# Fitting a helical minibinder to a WXG100 protein

The site in question is a helical surface where methionine, phenylalanine, leucine and valine lie among arginines and acidic residues. That mixture poses a chemical problem: covering nonpolar surface is generally favorable, but taking water away from the neighboring charges has a cost. The target is a WXG100 family type VII secretion target from Micromonospora, and the binder is an 80-residue minibinder that faces it with two helices.

All structures and outcomes here are computed, not measured, and come from evaluating the interface in predicted complexes.

Target sequence: MARNPYTTAIINNLGIDAANLRNLAETHGFDSPIGQCADMIQSTIWEMQSAERAANDAVNKIREAAEQQAGNLTGTAGTYDASWLTTYAQRANEANQKITAGIERLTTFKRLLDVLLTNA

Starting binder: RRRPRRRERRRAELRELRDELEALLRMYEEEADELEEELESDSDDSDSPSSRARRARRLARIQRIIALLRNAIKELERAL

Computed backbone of the complex, before any changes:
């Protein structure tokens, strides 16, 4: 199973050949428009992969917190501090916002890359 | 309804791409402005030198992206 299945699916749906991005930058030059666009696509992929991992981690933390609360309720006096759940929910939301913004950037830069390659 | 010719449809696609690149350019210009303001106000705060260095590197990267977008938009405008 891919380490970042959601990001991988988006890359595939957009027709981005992630393995070829470095080759494009090397072939056309890192300072060229094609090279810079390829670098931007790769950077955006890395940001989305990081955000996907952060979202998964936040969901796992929410599950773990709920399990700890359920386990702590048997005969034990105590106040559960829900602020941790709020923190993890905020992290998940921020990660989802980053993924959404990444999809927009990938879509636009992929279109730009295709135009640059056609015009080259 | 009229069916646009292939050449006219391609120009419409290029205009749409240019408009999207302009939206991204404005977004990055706003982020660069925010980073510039933060770097100017660092003398008033307790920010560490490493934090200032990280923001400066991010600003430099964003400025390169802005240059890419401006060049791409100019190239698309020549194609229109």
């Amino acid at each position: 199973m891919a380490r970042n299945p959601y990001t991988t699916a988006i890359i595939n749906n957009l027709g981005i050949d992630a393995a070829n991005l470095r080759n494009l930058a090397e072939t056309h030059g890192f300072d060229s428009p094609i090279g810079q666009c390829a670098d931007m696509i790769q950077s955006t992929i890395w940001e989305m992969q990081s955000a996907e991992r952060a979202a998964n981690d936040a969901v796992n933390k929410i599950r773990e917190a709920a399990e700890q609360q359920a386990g702590n309720l048997t005969g034990t006096a105590g106040t559960y501090d829900a602020s941790w759940l709020t923190t993890y929910a905020q992290r998940a939301n921020e990660a989802n916002q980053k993924i959404t913004a990444g999809i927009e950037r990938l879509t636009t830069f992929k279109r730009l890359l295709d135009v640059l390659l056609t015009n080259a | 309804r009229r069916r646009p010719r292939r050449r006219e449809r391609r120009r419409a696609e290029l205009r749409e791409l240019r408009d999207e690149l302009e939206a991204l350019l404005r977004m990055y210009e706003e982020e660069a402005d925010e980073l510039e303001e933060e770097l100017e106000s660092d003398s008033d705060d307790s920010d560490s030198p490493s934090s200032r260095a990280r923001r400066a590197r991010r600003l430099a990267r964003i400025q390169r992206i802005i240059a890419l977008l401006r060049n791409a938009i100019k190239e698309l405008e020549r194609a229109l």

Each round makes one substitution in the template, meaning the best design so far, and is compared with it. Target residues are identified as such, and all others belong to the binder.

## Round 1: A79M

Q: What happens when A79M lengthens a side chain on helix 2?

A: It is predicted to strengthen binding, and the variant becomes the template. Alanine has no consistent contact, whereas methionine rests against target V115 and N119. The longer, flexible chain probably covers surface that a methyl group cannot reach.

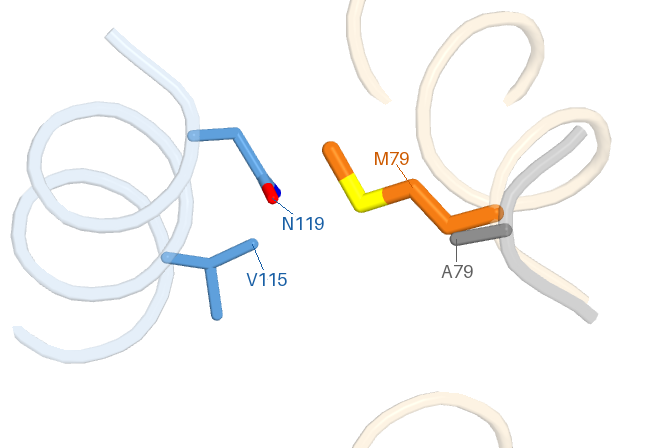
A79M beside target V115 and N119, with the old side chain gray, the new one orange and target residues blue. In every panel, a dashed line is a polar contact in that particular model; the text goes by what most predictions agree on, which may be fewer bonds.

## Round 2: E13N

Q: How does E13N, a shorter, neutral residue on helix 1, fare?

A: The calculation strongly disfavors it, so E13 stays. Glutamate only grazes target R111, yet with asparagine the binder cannot be placed reliably. That faint contact does not explain the result, though asparagine's poor helix-forming tendency might.

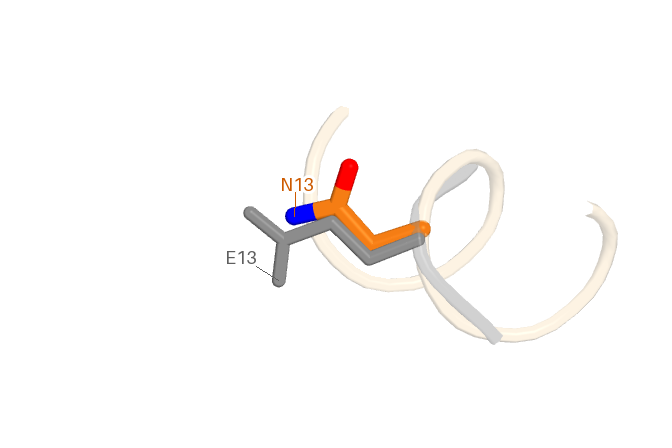
E13N, with the variant overlaid on the template's pose and no target residue near enough to draw.

## Round 3: E16R

Q: What does reversing a helix 1 charge with E16R do?

A: It is predicted to be tolerated, with about the same affinity, and is not adopted. Glutamate brushes target R111, and arginine finds no lasting partner. Charge at this position appears to matter little.

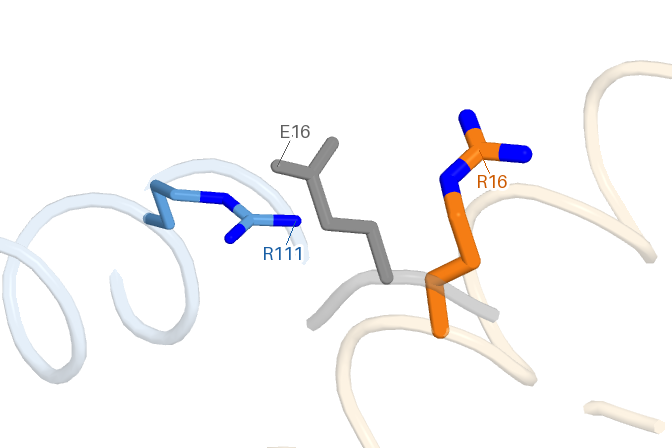
E16R shown with target R111.

## Round 4: L21M

Q: What comes of L21M, one nonpolar residue for another on helix 1?

A: This variant is expected to be a much stronger binder and takes over as the template. Leucine lies against target T108, while methionine also reaches target F109 and L112. An unbranched chain can plausibly bend into this nonpolar patch where a forked one fits less well.

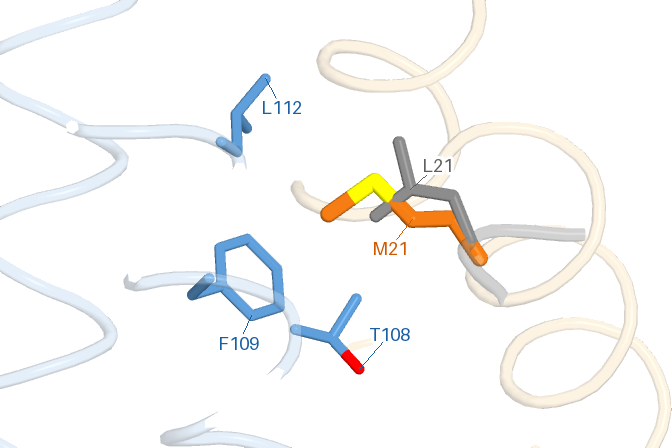
L21M with target T108, F109 and L112.

## Round 5: L24H

Q: How does the design respond to L24H, a polar ring on helix 1?

A: Affinity is expected to fall sharply, and L24 is kept. Leucine's packing against target T108 gives way to a hydrogen bond. L17 gains target V115, but M79 loses it, and Y28 loses both its hydrogen bond and its packing with target R105. The new bond apparently cannot repay the wider disturbance.

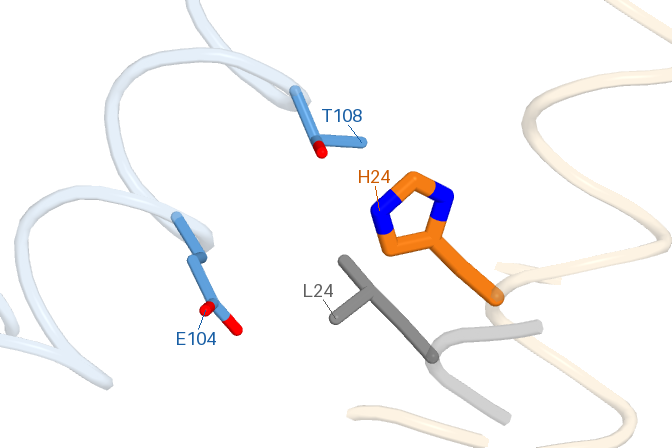
L24H beside target E104 and T108.

## Round 6: L69F

Q: What does L69F, an aromatic ring on helix 2, change?

A: The calculation favors it, and F69 joins M21 and M79 in the template. Leucine meets target F109, while phenylalanine spans target M40, R105 and F109, suggesting that the broad ring fills this space better. A72 also picks up target F109 and E75 target L116, although L24 leaves target T108.

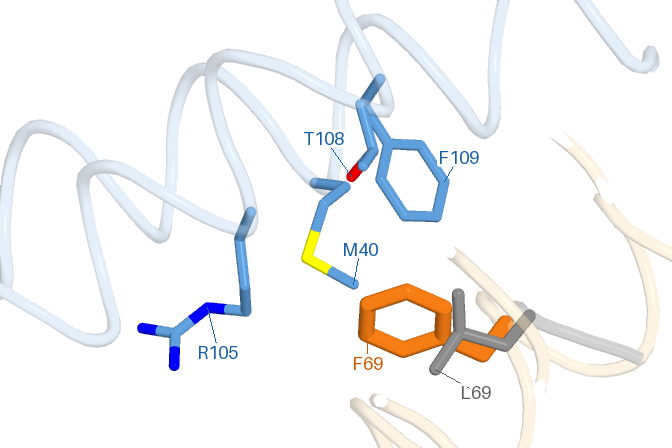
L69F among target M40, R105, T108 and F109.

## Round 7: R61I

Q: What follows when R61I makes a charged helix 2 position nonpolar?

A: It is predicted to weaken binding, so R61 remains. Arginine forms a salt bridge with target E47, and isoleucine makes no regular contact. A branched hydrocarbon may be a poor match for these polar surroundings.

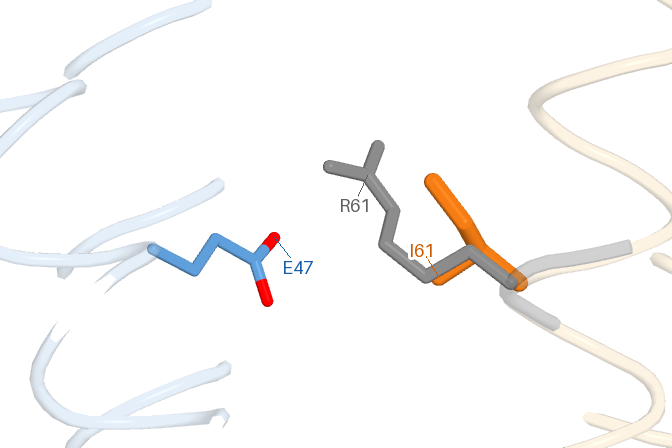
R61I shown with target E47.

## Round 8: L17S

Q: How does L17S, a small polar residue on helix 1, compare?

A: It is predicted to be highly damaging and is dropped. Leucine nestles against target T108, R111 and L112. With serine the binder shifts, and position 17 meets target V115 instead. L14 moves from target V115 to N119, M21 loses target F109, and L24 loses target E104, while E20 gains packing with target R111 and I65 with target F109. Leucine's bulk probably helps hold the helix in register.

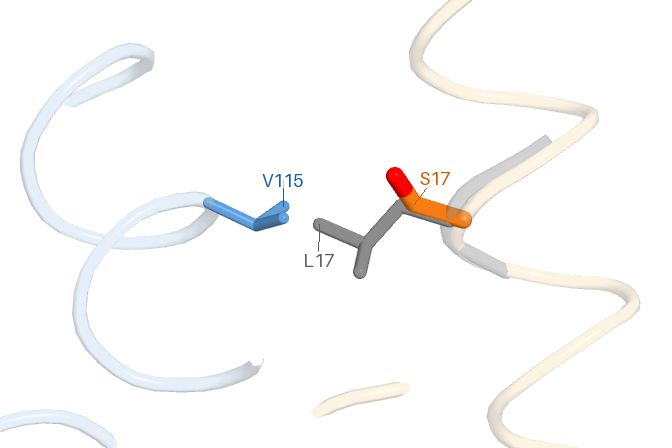
L17S near target V115, with the old binder overlaid on the new pose.

## Round 9: L24K

Q: What if L24K adds a positive charge to helix 1?

A: A much weaker binder is expected, and the template is unchanged. Leucine leans on target E104 in this template, whereas lysine lies against target T108 without forming a salt bridge. M79 gains target N119, but L17 loses target T108, and F69 loses target M40 and R105. Together with histidine, this suggests a preference for a nonpolar residue here.

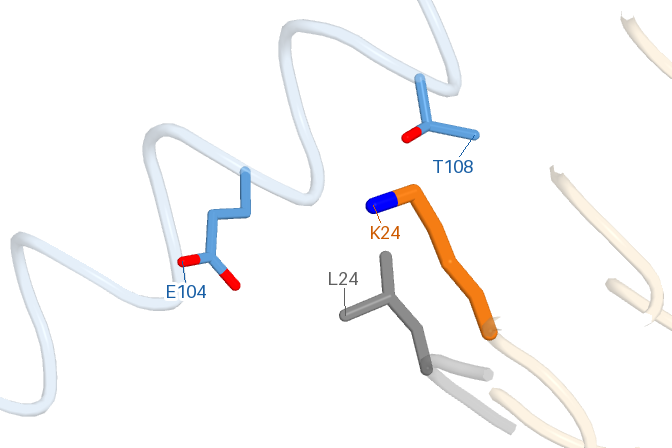
L24K with target E104 and T108.

## Round 10: M21L

Q: With F69 in place, what does restoring leucine through M21L do?

A: The reversal is expected to reduce affinity greatly, so methionine stays on helix 1. Leucine keeps target T108 but gives up target F109 and L112. L24 regains target T108, while R64, I65 and N71 lose their respective links to target D39, R105 and Q36. Methionine's reach seems to matter with either residue at position 69.

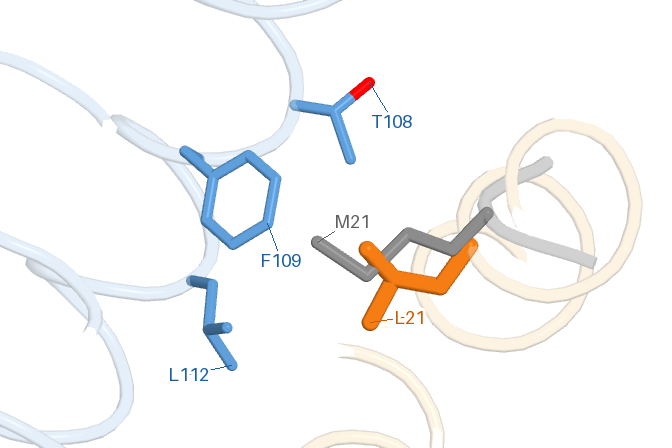
M21L beside target T108, F109 and L112.

## Round 11: E13Q

Q: How does E13Q, turning an acid into its amide on helix 1, fare?

A: Predicted binding is essentially unchanged, and the template keeps E13. Both side chains just skim target R111. The charge therefore looks dispensable, and asparagine's earlier result more likely reflects its shorter chain or lower helix propensity.

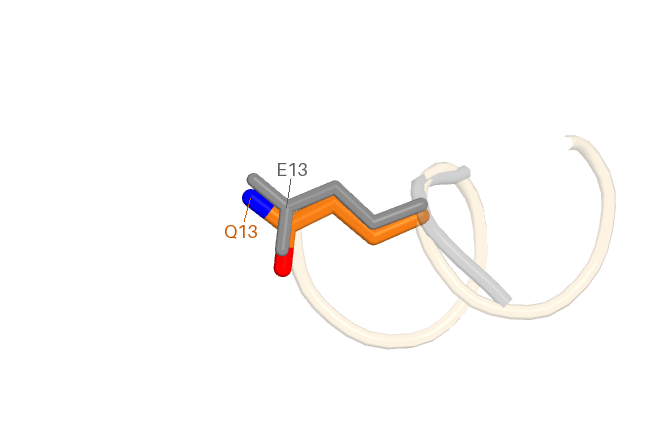
E13Q, with no target residue close enough to show.

## Round 12: E75I

Q: What is the effect of E75I, an acid replaced by a hydrocarbon on helix 2?

A: It is strongly disfavored by the calculation and set aside. Either residue lies against target P33 and L116. Elsewhere, R54 gains target Q90, R61 target K98 and A72 target M40, while Y28 parts from target R105 and R64 from target D39. The local contacts do not explain the penalty, which may arise from this wider rearrangement.

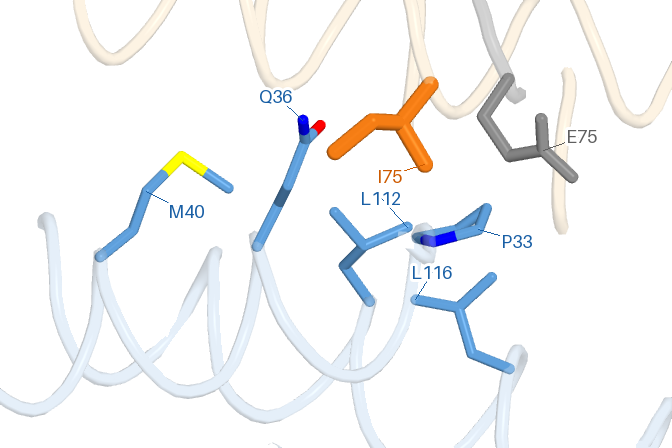
E75I with target P33, Q36, M40, L112 and L116.

## Round 13: L76Y

Q: What happens when L76Y puts a phenol ring on helix 2?

A: Binding is predicted to weaken severely, and L76 is retained. Leucine sits against target L112, but the tyrosine variant yields no trustworthy arrangement of the complex. Crowding by the rigid ring is a possible cause, though there are no reliable contacts to confirm it.

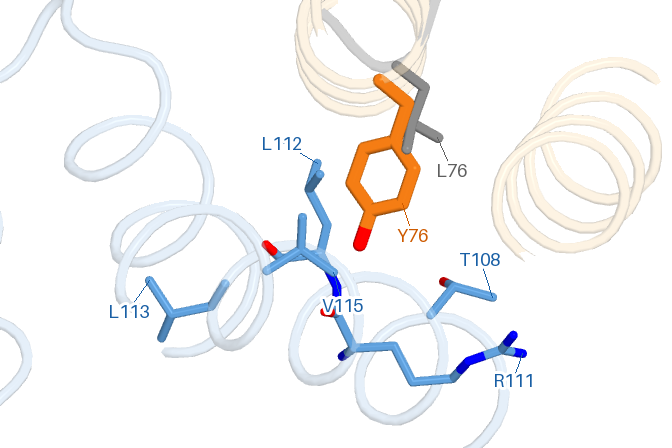
L76Y overlaid on the template's pose, with target T108, R111, L112, L113 and V115.

## Round 14: L68H

Q: What does L68H, a hydrogen-bonding ring on helix 2, do?

A: It is predicted to be tolerated, with no clear gain, so L68 stays. Histidine preserves leucine's contacts with target Q36 and M40, adds target F109, and both touches and hydrogen-bonds to target D39. These gains may be offset by losing R64's salt bridge to target D39, F69's contact with target M40 and N71's hydrogen bond to target Q36.

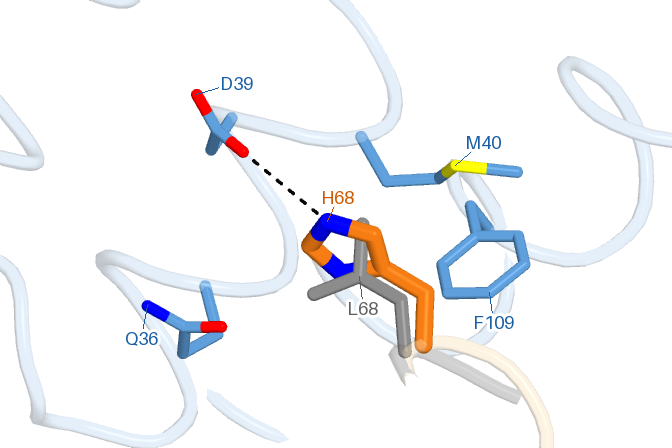
L68H among target Q36, D39, M40 and F109.

## Round 15: L17W

Q: How does the design respond when L17W enlarges a helix 1 residue?

A: The variant is expected to be a far weaker binder and is not kept. Leucine fits against target T108, R111 and L112, while tryptophan leaves the binder's placement uncertain. Since serine also fares badly, the position seems to need a medium-sized nonpolar side chain.

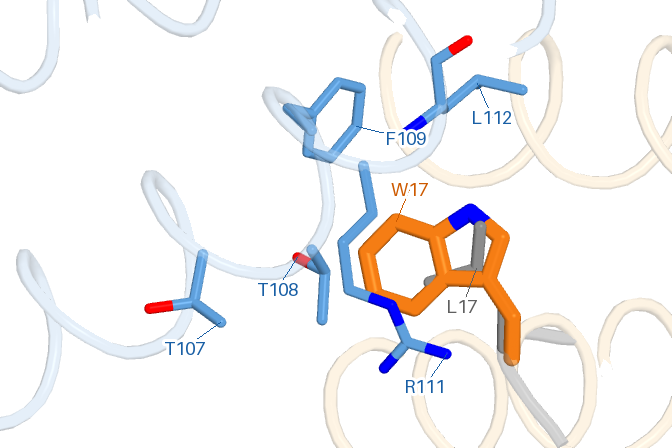
L17W overlaid on the template's pose, with target T107, T108, F109, R111 and L112.

## Round 16: A72M

Q: What comes of extending a helix 2 alanine with A72M?

A: It is expected to reduce affinity, so A72 remains. Alanine touches target F109, whereas methionine meets target P33, Q36 and L112. L24 gains target T108 and M79 target N119, but L17, R64 and F69 lose target T108, D39 and M40, respectively. Extra bulk at a close approach may push other residues off their partners.

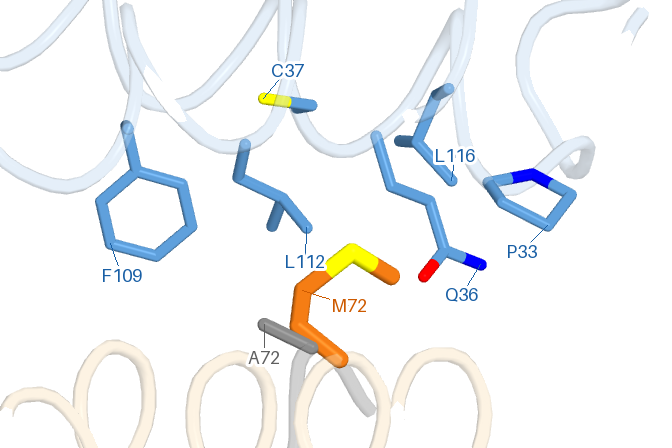
A72M with target P33, Q36, C37, F109, L112 and L116.

## Round 17: I65G

Q: What if I65G removes a side chain from helix 2?

A: The calculation disfavors it heavily, and I65 stays. Isoleucine presses against target M40 and R105, while glycine scarcely reaches the former. L17 moves from target T108 to V115, L24 loses target E104 and F69 loses target M40, although E20 gains a hydrogen bond to target T108 and L68 meets target C37. Lost packing and a less stable helix could both contribute.

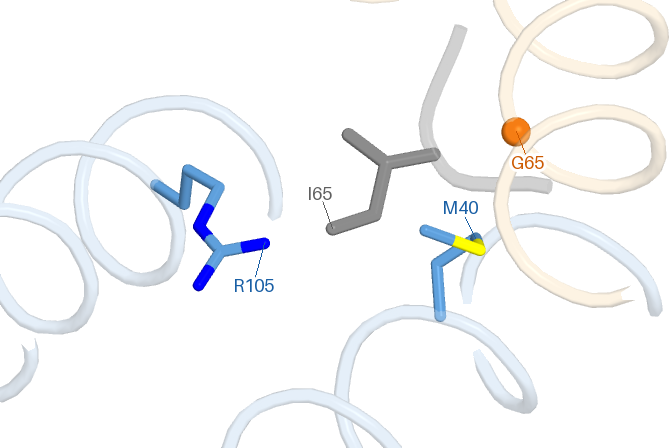
I65G beside target M40 and R105.

## Round 18: R61N

Q: How does R61N, a short neutral amide on helix 2, compare?

A: It is expected to bind about as well as the template, which keeps R61. The salt bridge to target E47 dwindles to a glancing contact. Losing that bridge is thus unlikely to explain the isoleucine result alone, and polarity may matter more than charge.

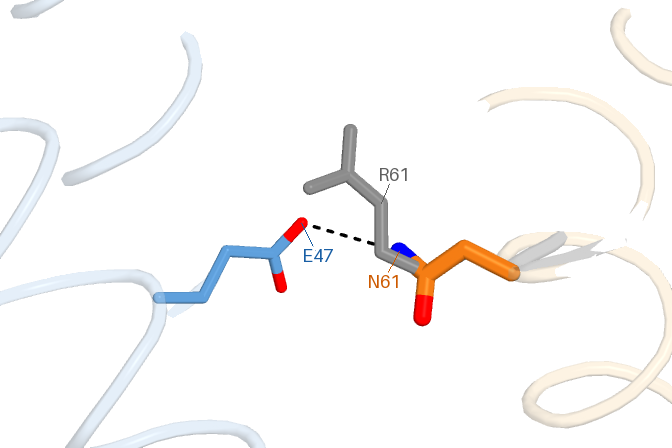
R61N shown with target E47.

## Round 19: N71L

Q: What does N71L, a nonpolar residue of similar shape on helix 2, change?

A: It is predicted to be damaging and is not adopted. Both residues rest against target Q36, but only asparagine hydrogen-bonds to it. R64's salt bridge with target D39 also disappears. This polar stretch of the target appears to prefer a polar partner.

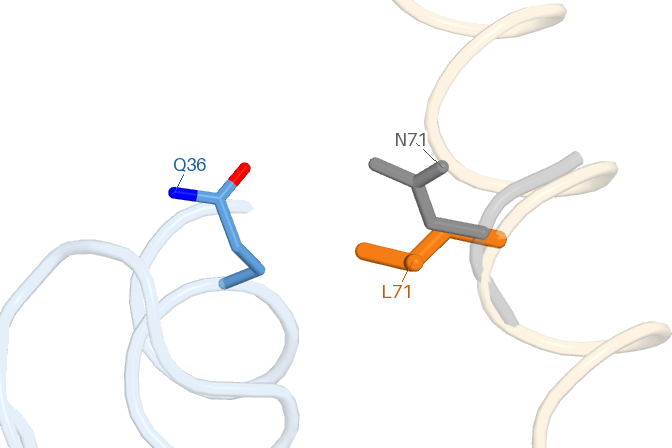
N71L beside target Q36.

## The design with L21M, L69F and A79M

The best design overall carries L21M, L69F and A79M. It is expected to be a much stronger binder than the starting design, and its interface is predicted with confidence.

Final binder: RRRPRRRERRRAELRELRDEMEALLRMYEEEADELEEELESDSDDSDSPSSRARRARRLARIQRIIALFRNAIKELERML

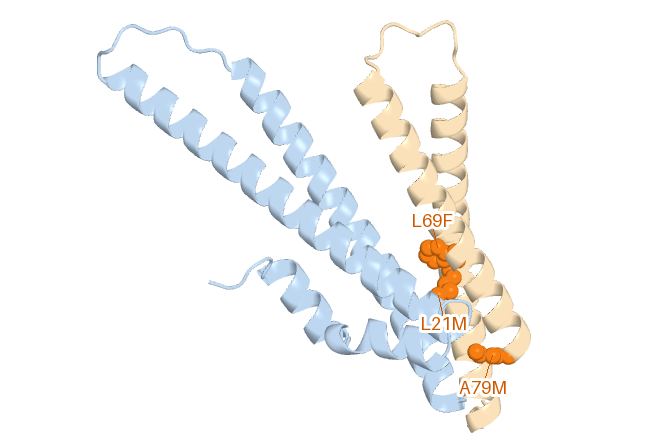
The whole final complex, with the target pale blue, the binder pale orange and the L21M, L69F and A79M side chains as orange spheres.

## What this target wants from a binder

The predictions favor a closely fitted nonpolar core over target M40, T108, F109 and L112. On helix 1, that means a leucine-sized residue at 17, flexible methionine at 21, and leucine over histidine or lysine at 24. On helix 2, it means isoleucine's bulk at 65, phenylalanine at 69, small alanine at 72 and leucine at 76. Methionine at 79 extends the coverage to target V115 and L116 in the final model.

Around that core, the predictions favor polar residues: asparagine at 71 for target Q36, glutamate over isoleucine at 75, arginine or asparagine at 61, and glutamate or glutamine at 13. E20, Y28 and R64 pair with target R111, R105 and D39, respectively, though none is tested directly. Positions 16 and 68 accept the alternatives tried.

The changes to avoid, according to the calculation, are added bulk at 17, 72 or 76, very small residues at 17 or 65, asparagine at 13, and branched hydrocarbons at 61, 71 or 75. A new contact alone does not predict an improvement, because it can come at the expense of contacts elsewhere in the interface.